# Side-chain substitutions in a minibinder directed at a ribonuclease P protein

The starting design was a helical minibinder of 93 residues, modelled against the ribonuclease P protein component from Deferribacterales. All structures and binding effects described here were computed, and none was measured.

Target sequence: MNQRLKSSERLKKKSDYLKVLRGKKCAGRLITVYWNACDCEQSRFGFITGKKVSKKAVDRNRLRRYFKEFCRKNKSLFPAKRDFVFRALPGAGKASHDEIDNEALRLVEKIASEIPADRTY

Starting design: NKFARMLGIALRNMNIAMAEGHAAEVLKGIVENIEEIRKDAEVSEESLEEVDKLVARGKATQKIKDPKEREKEERKFIKQGRKLVEQVERESQ

A model of the two together, with the target as the first chain:
């Protein structure tokens, strides 16, 4: 079901952001995704779009919206019990929605491949 | 093929959840995501039928109360899903 990200699924506090930013990361050309394991009921998502990406707030808000939509539509593609922060890189300012989606999918695929799974299953 | 990639990731996450002891908590969401990505899947009609069978297994597995019996069915769900990824990859060449 495609639903809005709930408030409980959003990282809000700066301290929570900082913990994730000090954790693991997976970088592409347009996006870096930071992630950290958490003892949480559900995974949470945070988003960073700085002025180096675009001077226009409209562009930064559009990118943040693209990230939110990707996470909302694809929650089960993210490993459970983890916090994630999407950070836009300077090249993202001119990127299309499709370019953002394709890179986000590739990064999530890589993140999942880096987390140990029990091979006996 | 985008469907095969997304299904593969979802199955990987199910595997991670099994290893970490919370597969039952994530299975419903994974089945719902498979239903969602099926809507726009560019796959054969044979593969669409296999998606429907996979979803049905996932839903039946959610109803199992016994943890050991449920775990067996979760493993079958993953195995069936991986065969479907391979099938879609073969037909996409």
């Amino acid at each position: 079901m495609n639903q809005r990200l709930k408030s409980s699924e959003r990282l809000k506090k700066k301290s929570d952001y900082l913990k994730v930013l000090r954790g693991k990361k997976c970088a592409g050309r347009l996006i870096t995704v930071y992630w950290n394991a958490c003892d949480c009921e559900q995974s949470r998502f945070g988003f960073i779009t700085g002025k180096k990406v675009s001077k226009k707030a409209v562009d930064r808000n559009r990118l943040r919206r693209y990230f939110k939509e990707f996470c909302r539509k694809n929650k089960s593609l993210f490993p459970a019990k983890r916090d994630f922060v999407f950070r836009a890189l300077p090249g993202a300012g001119k990127a299309s929605h499709d370019e953002i989606d394709n890179e986000a999918l590739r990064l999530v695929e890589k993140i999942a491949s880096e987390i140990p799974a029990d091979r006996t299953y | 093929n985008k469907f095969a990639r997304m299904l593969g990731i979802a199955l990987r996450n199910m595997n991670i959840a099994m290893a970490e002891g919370h597969a039952a908590e994530v299975l419903k969401g994974i089945v719902e995501n498979i239903e969602e990505i099926r809507k726009d899947a560019e796959v054969s009609e044979e593969s669409l039928e296999e998606v429907d069978k996979l979803v049905a297994r996932g839903k039946a597995t959610q109803k199992i109360k016994d943890p050991k019996e449920r775990e067996k069915e979760e493993r079958k769900f993953i195995k069936q899903g991986r065969k479907l990824v391979e099938q879609v990859e073969r037909e996409s060449q």

The binder lay with helix 1 across the target helices bearing L77, L105 and E109 and the loops around P79 and A117. Binder helix 2 met target S76 and K81. In each round, a script made substitutions in the best design so far, termed the template.

## 1. N13->D and E20->K

Binding after N13->D and E20->K was predicted to be far weaker, and no reliable pose emerged. In helix 1, N13 had hydrogen-bonded to the backbone of target S76 and L77, and E20 had formed a salt bridge with target R82. Aspartate lacks the amide donor and lysine reverses the charge, so either could have been responsible.

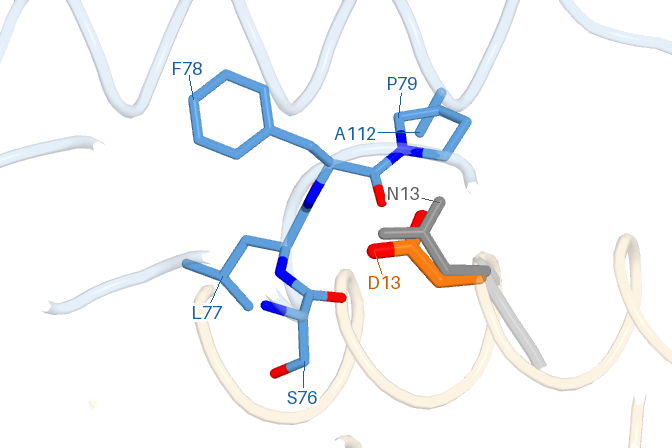
N13->D laid onto the earlier pose near target S76, L77 and P79, with the old side chain gray, the new one orange and target residues blue. Throughout, dashed lines are the polar contacts of just the one model drawn; only those that persist from model to model count as bonds in the text.

## 2. H22->Q

The predicted affinity of the H22->Q variant came out behind the template's. Both side chains packed against target K81 from helix 2, so the contacts did not explain the loss.

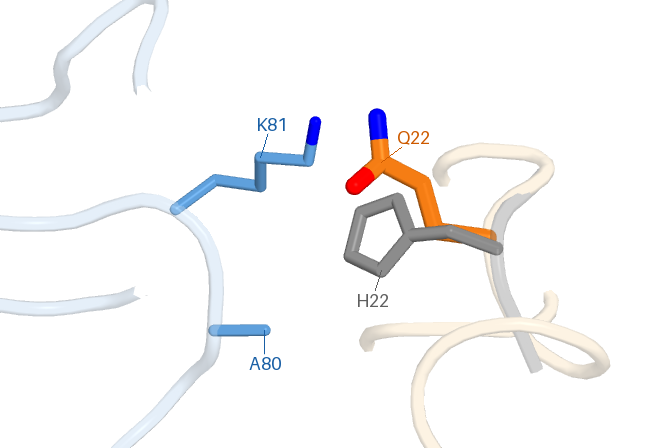
H22->Q beside target A80 and K81.

## 3. E69->K

The E69->K change seemed to do little to modelled binding. Neither residue at this helix 4 position made steady contact with the target, which probably explained the tolerance of a charge reversal. The template was retained.

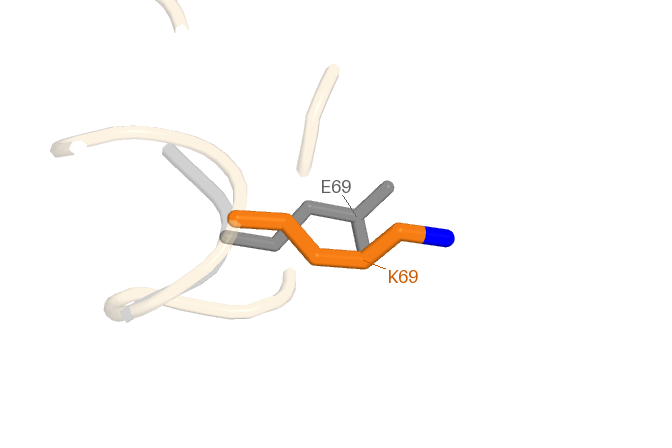
E69->K, with no target residue close enough to be drawn.

## 4. I16->F and M18->V

The variant carrying I16->F and M18->V was expected to bind far less tightly than the template and had no dependable pose. In helix 1, I16 had nestled among target P79, A112, I115 and A117, while M18 made no lasting contact. An aromatic ring may have overfilled that site, although valine's poor helix propensity could also have contributed.

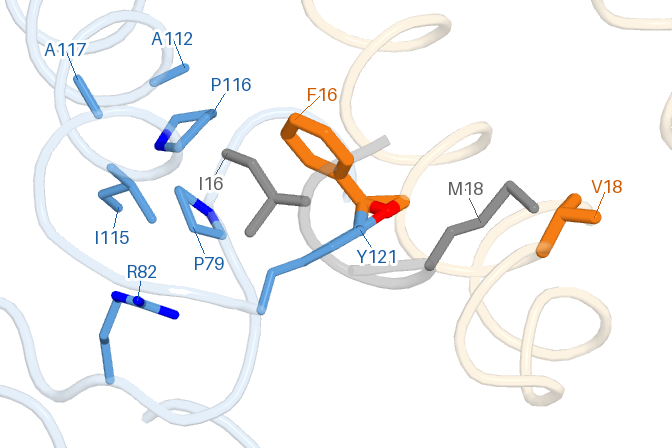
I16->F and M18->V, shown with target P79, A112, I115 and A117.

## 5. N13->M

Following N13->M, the modelled complex was far less stable. Methionine touched target L77, F78, P79 and A112 but gave up the hydrogen bonds to the S76 and L77 backbone. Binder M6 also lost target L77, and binder I16 lost A112. Added nonpolar contact apparently could not replace the amide's bonds.

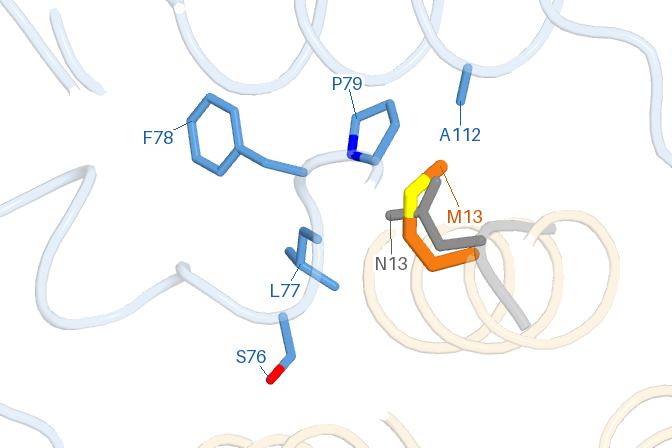
N13->M among target S76, L77, F78, P79 and A112.

## 6. R12->Q and M18->L

After R12->Q and M18->L, the binder was predicted to hold the target about as tightly as the template, which stayed in place. In helix 1, R12 had hydrogen-bonded to the backbone of target A112 and I115 and packed against A112 and S113. Glutamine kept only the A112 packing, and position 18 remained off the interface. The arginine's bonds thus looked dispensable, unless L18 compensated.

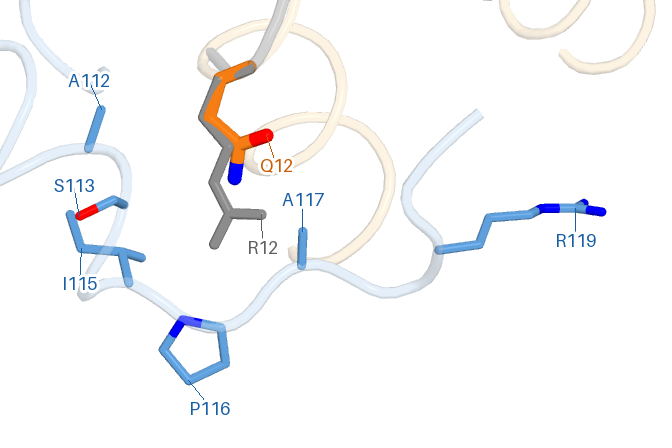
R12->Q near target A112, S113 and I115.

## 7. N13->L and N33->F

Binding after N13->L and N33->F was computed to be much weaker, with no credible pose. Leucine could not make the backbone hydrogen bonds of N13, while phenylalanine added bulk where N33, in helix 2, had rested on target S76. The first change echoed round 5, but the effects were not separable.

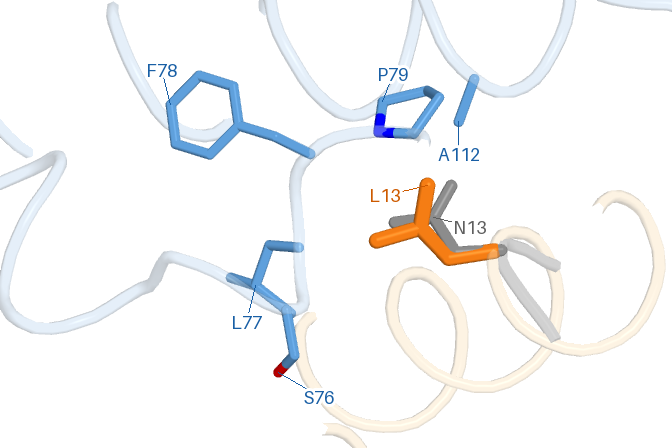
N13->L laid onto the earlier pose near target S76, L77 and P79.

## 8. R75->I

The computed affinity of the R75->I variant came out about even with the template's. In helix 4, R75 had only grazed target T120. Isoleucine packed against target Y121, as did binder K79, and binder R82 hydrogen-bonded to that tyrosine's backbone. These contacts at the target's chain end brought no evident benefit, and the substitution was dropped.

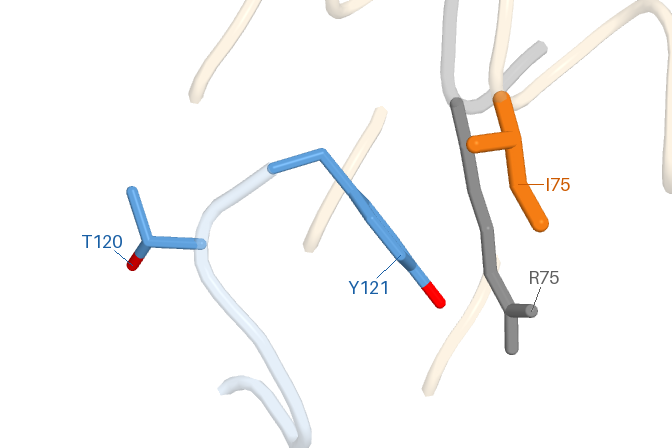
R75->I beside target T120 and Y121.

## 9. M14->L and R82->K

Together, M14->L and R82->K seemed to help predicted binding, and both entered the template. Position 14, in helix 1, had no steady target contact before or after. Binder position 82, in helix 4, went from none to a marginal touch on target T120. The contacts did not account for the gain, and neither substitution could be credited alone.

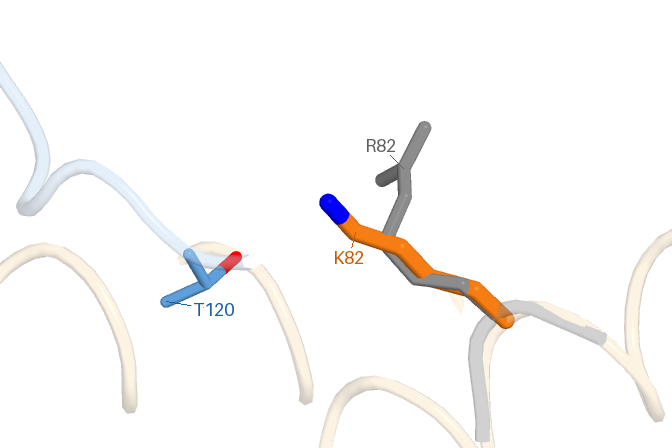
Binder R82->K near target T120.

## 10. I9->Y

The I9->Y variant was predicted to bind far less tightly than the template, and could not be placed with confidence. I9 had packed from helix 1 against target L77 and E109. The larger, hydroxyl-bearing ring probably did not fit between those target helices.

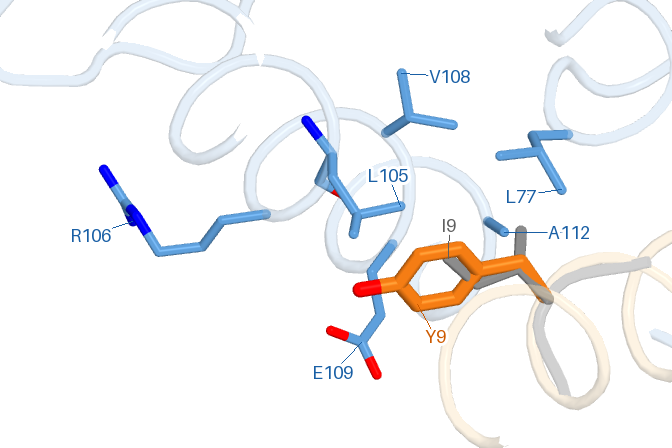
I9->Y laid onto the earlier pose near target L77, L105 and E109.

## 11. I16->L

Following I16->L, the complex was computed to be much less stable. Isoleucine had contacted target I115 and A117, whereas leucine kept only I115. Binder A19 also lost A117, and binder N15 lost its backbone hydrogen bond with target D118. Since the two side chains are isomers, this loop appeared to need a particular shape as well as hydrophobicity.

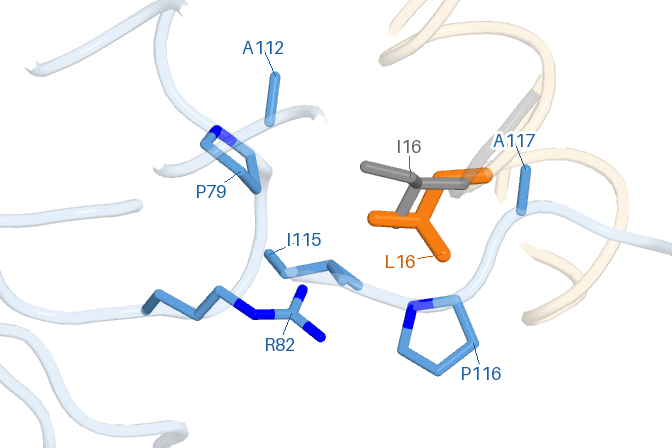
I16->L beside target I115, P116 and A117.

## 12. R5->N

After R5->N, the modelled binder held the target more loosely than the template did. R5, early in helix 1, had lain against target L105 and formed a salt bridge with E109. The short, neutral asparagine offered only a hydrogen bond to E109, suggesting that reach, charge or both mattered.

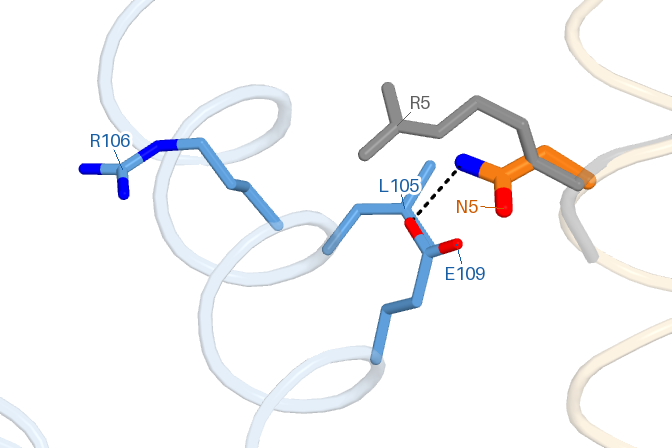
R5->N near target L105 and E109.

## 13. R5->K

Binding after R5->K was predicted to be about the same. Lysine preserved the packing on target L105 and the salt bridge to E109, against which it also packed. A long cationic side chain therefore seemed sufficient, although the template kept arginine.

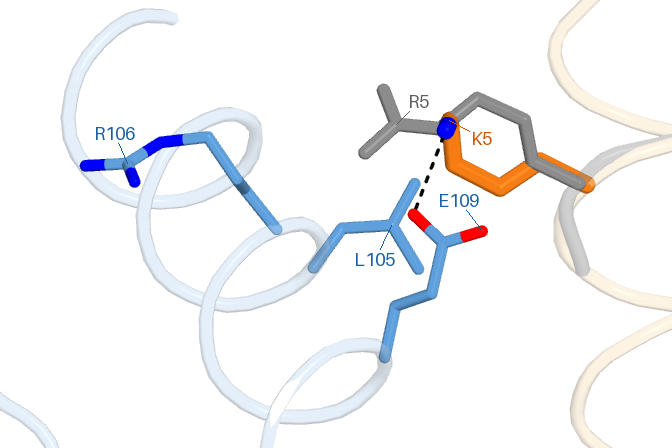
R5->K near target L105 and E109.

## 14. A10->L

The modelled affinity of the A10->L variant came out ahead, and it became the template. Alanine, in helix 1, had scarcely reached target S76 and L77, whereas leucine packed against both, plausibly filling spare space. Binder I30 and N33 gained hydrogen bonds to target S76, and N33 also met N74. Binder K2 lost target L105, and R12 lost a bond to the S113 backbone.

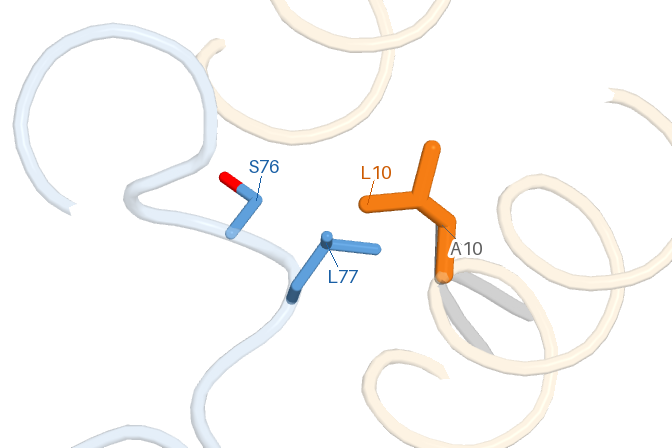
A10->L against target S76 and L77.

## 15. I16->R

The I16->R change seemed to hurt computed binding severely. Arginine hydrogen-bonded to the backbone of target A112 and I115 and still touched I115 and A117, but no longer packed on A112. Binder I9, N13 and N15 lost contacts with target L105, P79 and D118, respectively, while K2, N33 and E36 gained others. A long, charged residue apparently fitted poorly where compact isoleucine had sat.

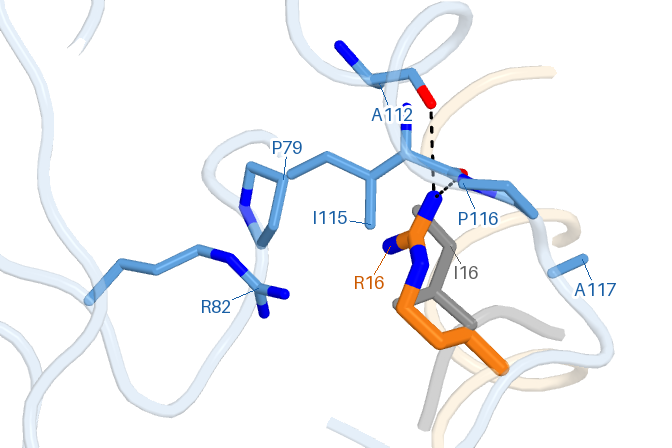
I16->R among target A112, I115 and A117.

## 16. N33->Q

The N33->Q variant was expected to bind more tightly than the template and replaced it. Glutamine retained the packing on target N74 and S76 and the hydrogen bond to the S76 backbone, and added one to the K73 backbone. Its extra methylene probably supplied the reach. The gain came despite binder I9 losing target L105 and I30 losing its bond to S76.

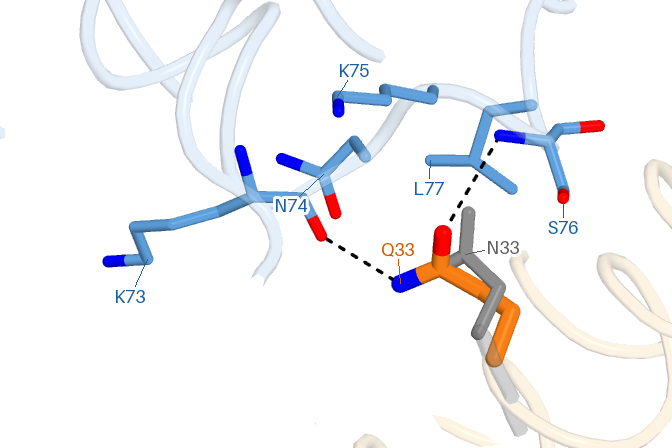
N33->Q beside target K73, N74 and S76.

## 17. R5->L and I9->D

Following R5->L and I9->D, the predicted complex was far less stable and lacked a trustworthy pose. Leucine could not form R5's salt bridge with target E109. Aspartate brought negative charge to where I9 had packed against L77 and that same glutamate. Either or both could explain the loss.

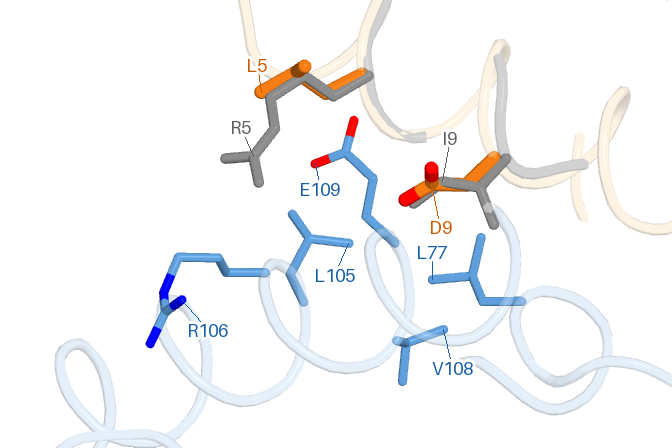
R5->L and I9->D laid onto the earlier pose near target L77, L105 and E109.

## 18. L10->K

After L10->K, the binder was predicted to hold the target far more loosely than the template did. Lysine still packed on target S76 and L77 and added a hydrogen bond to S76, while binder Q33 gained contacts with K75 and S76. However, binder M6 lost target L105, and G29 lost its backbone bond to S76. Placing a charge against L77 probably cost more than the new bonds returned.

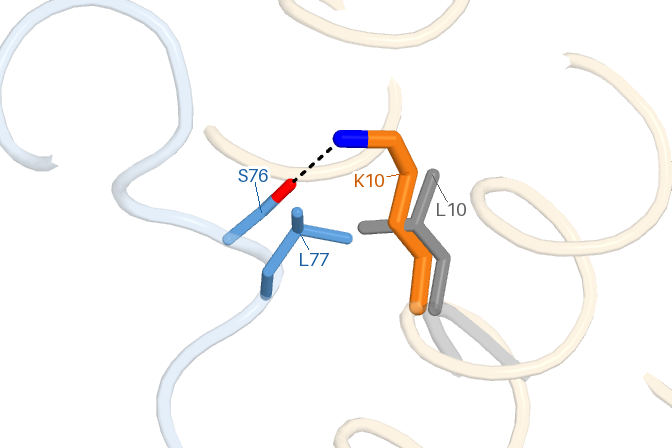
L10->K against target S76 and L77.

## The final design and the target's preferences

The best design came from round 16 and carried A10->L, M14->L, N33->Q and R82->K. It had a confidently modelled interface and was predicted to bind far better than the start.

Final design: NKFARMLGILLRNLNIAMAEGHAAEVLKGIVEQIEEIRKDAEVSEESLEEVDKLVARGKATQKIKDPKEREKEERKFIKQGKKLVEQVERESQ

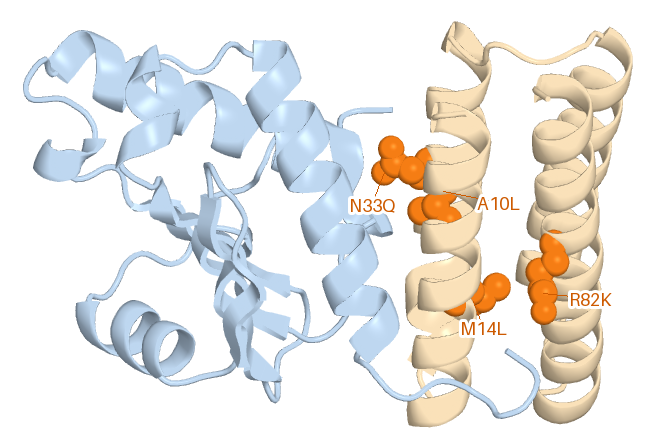
The whole final complex, with the target pale blue, the binder pale orange and side chains that differ from the start as orange spheres.

The predictions favored a closely fitted helix 1, with aliphatic binder residues I9 and L10 against target L77 and isoleucine specifically at 16, against target A112, I115 and A117. They favored amides facing the target backbone, with binder N13 bonding to S76 and L77 and Q33 to K73 and S76. Binder position 5 suited arginine or lysine opposite target E109, and histidine was preferred to glutamine at 22. Binder M6 and the salt bridges from binder E20 and E25 to target R82 and K81 persisted, but were never tested alone.

Binder positions 12, 69 and 75 appeared tolerant, whereas the benefit of L14 with K82 remained unexplained. The predictions argued against an aromatic ring at 9, a positive charge at 10, a short neutral residue at 5, and giving up N13 or I16, even for side chains that made new contacts.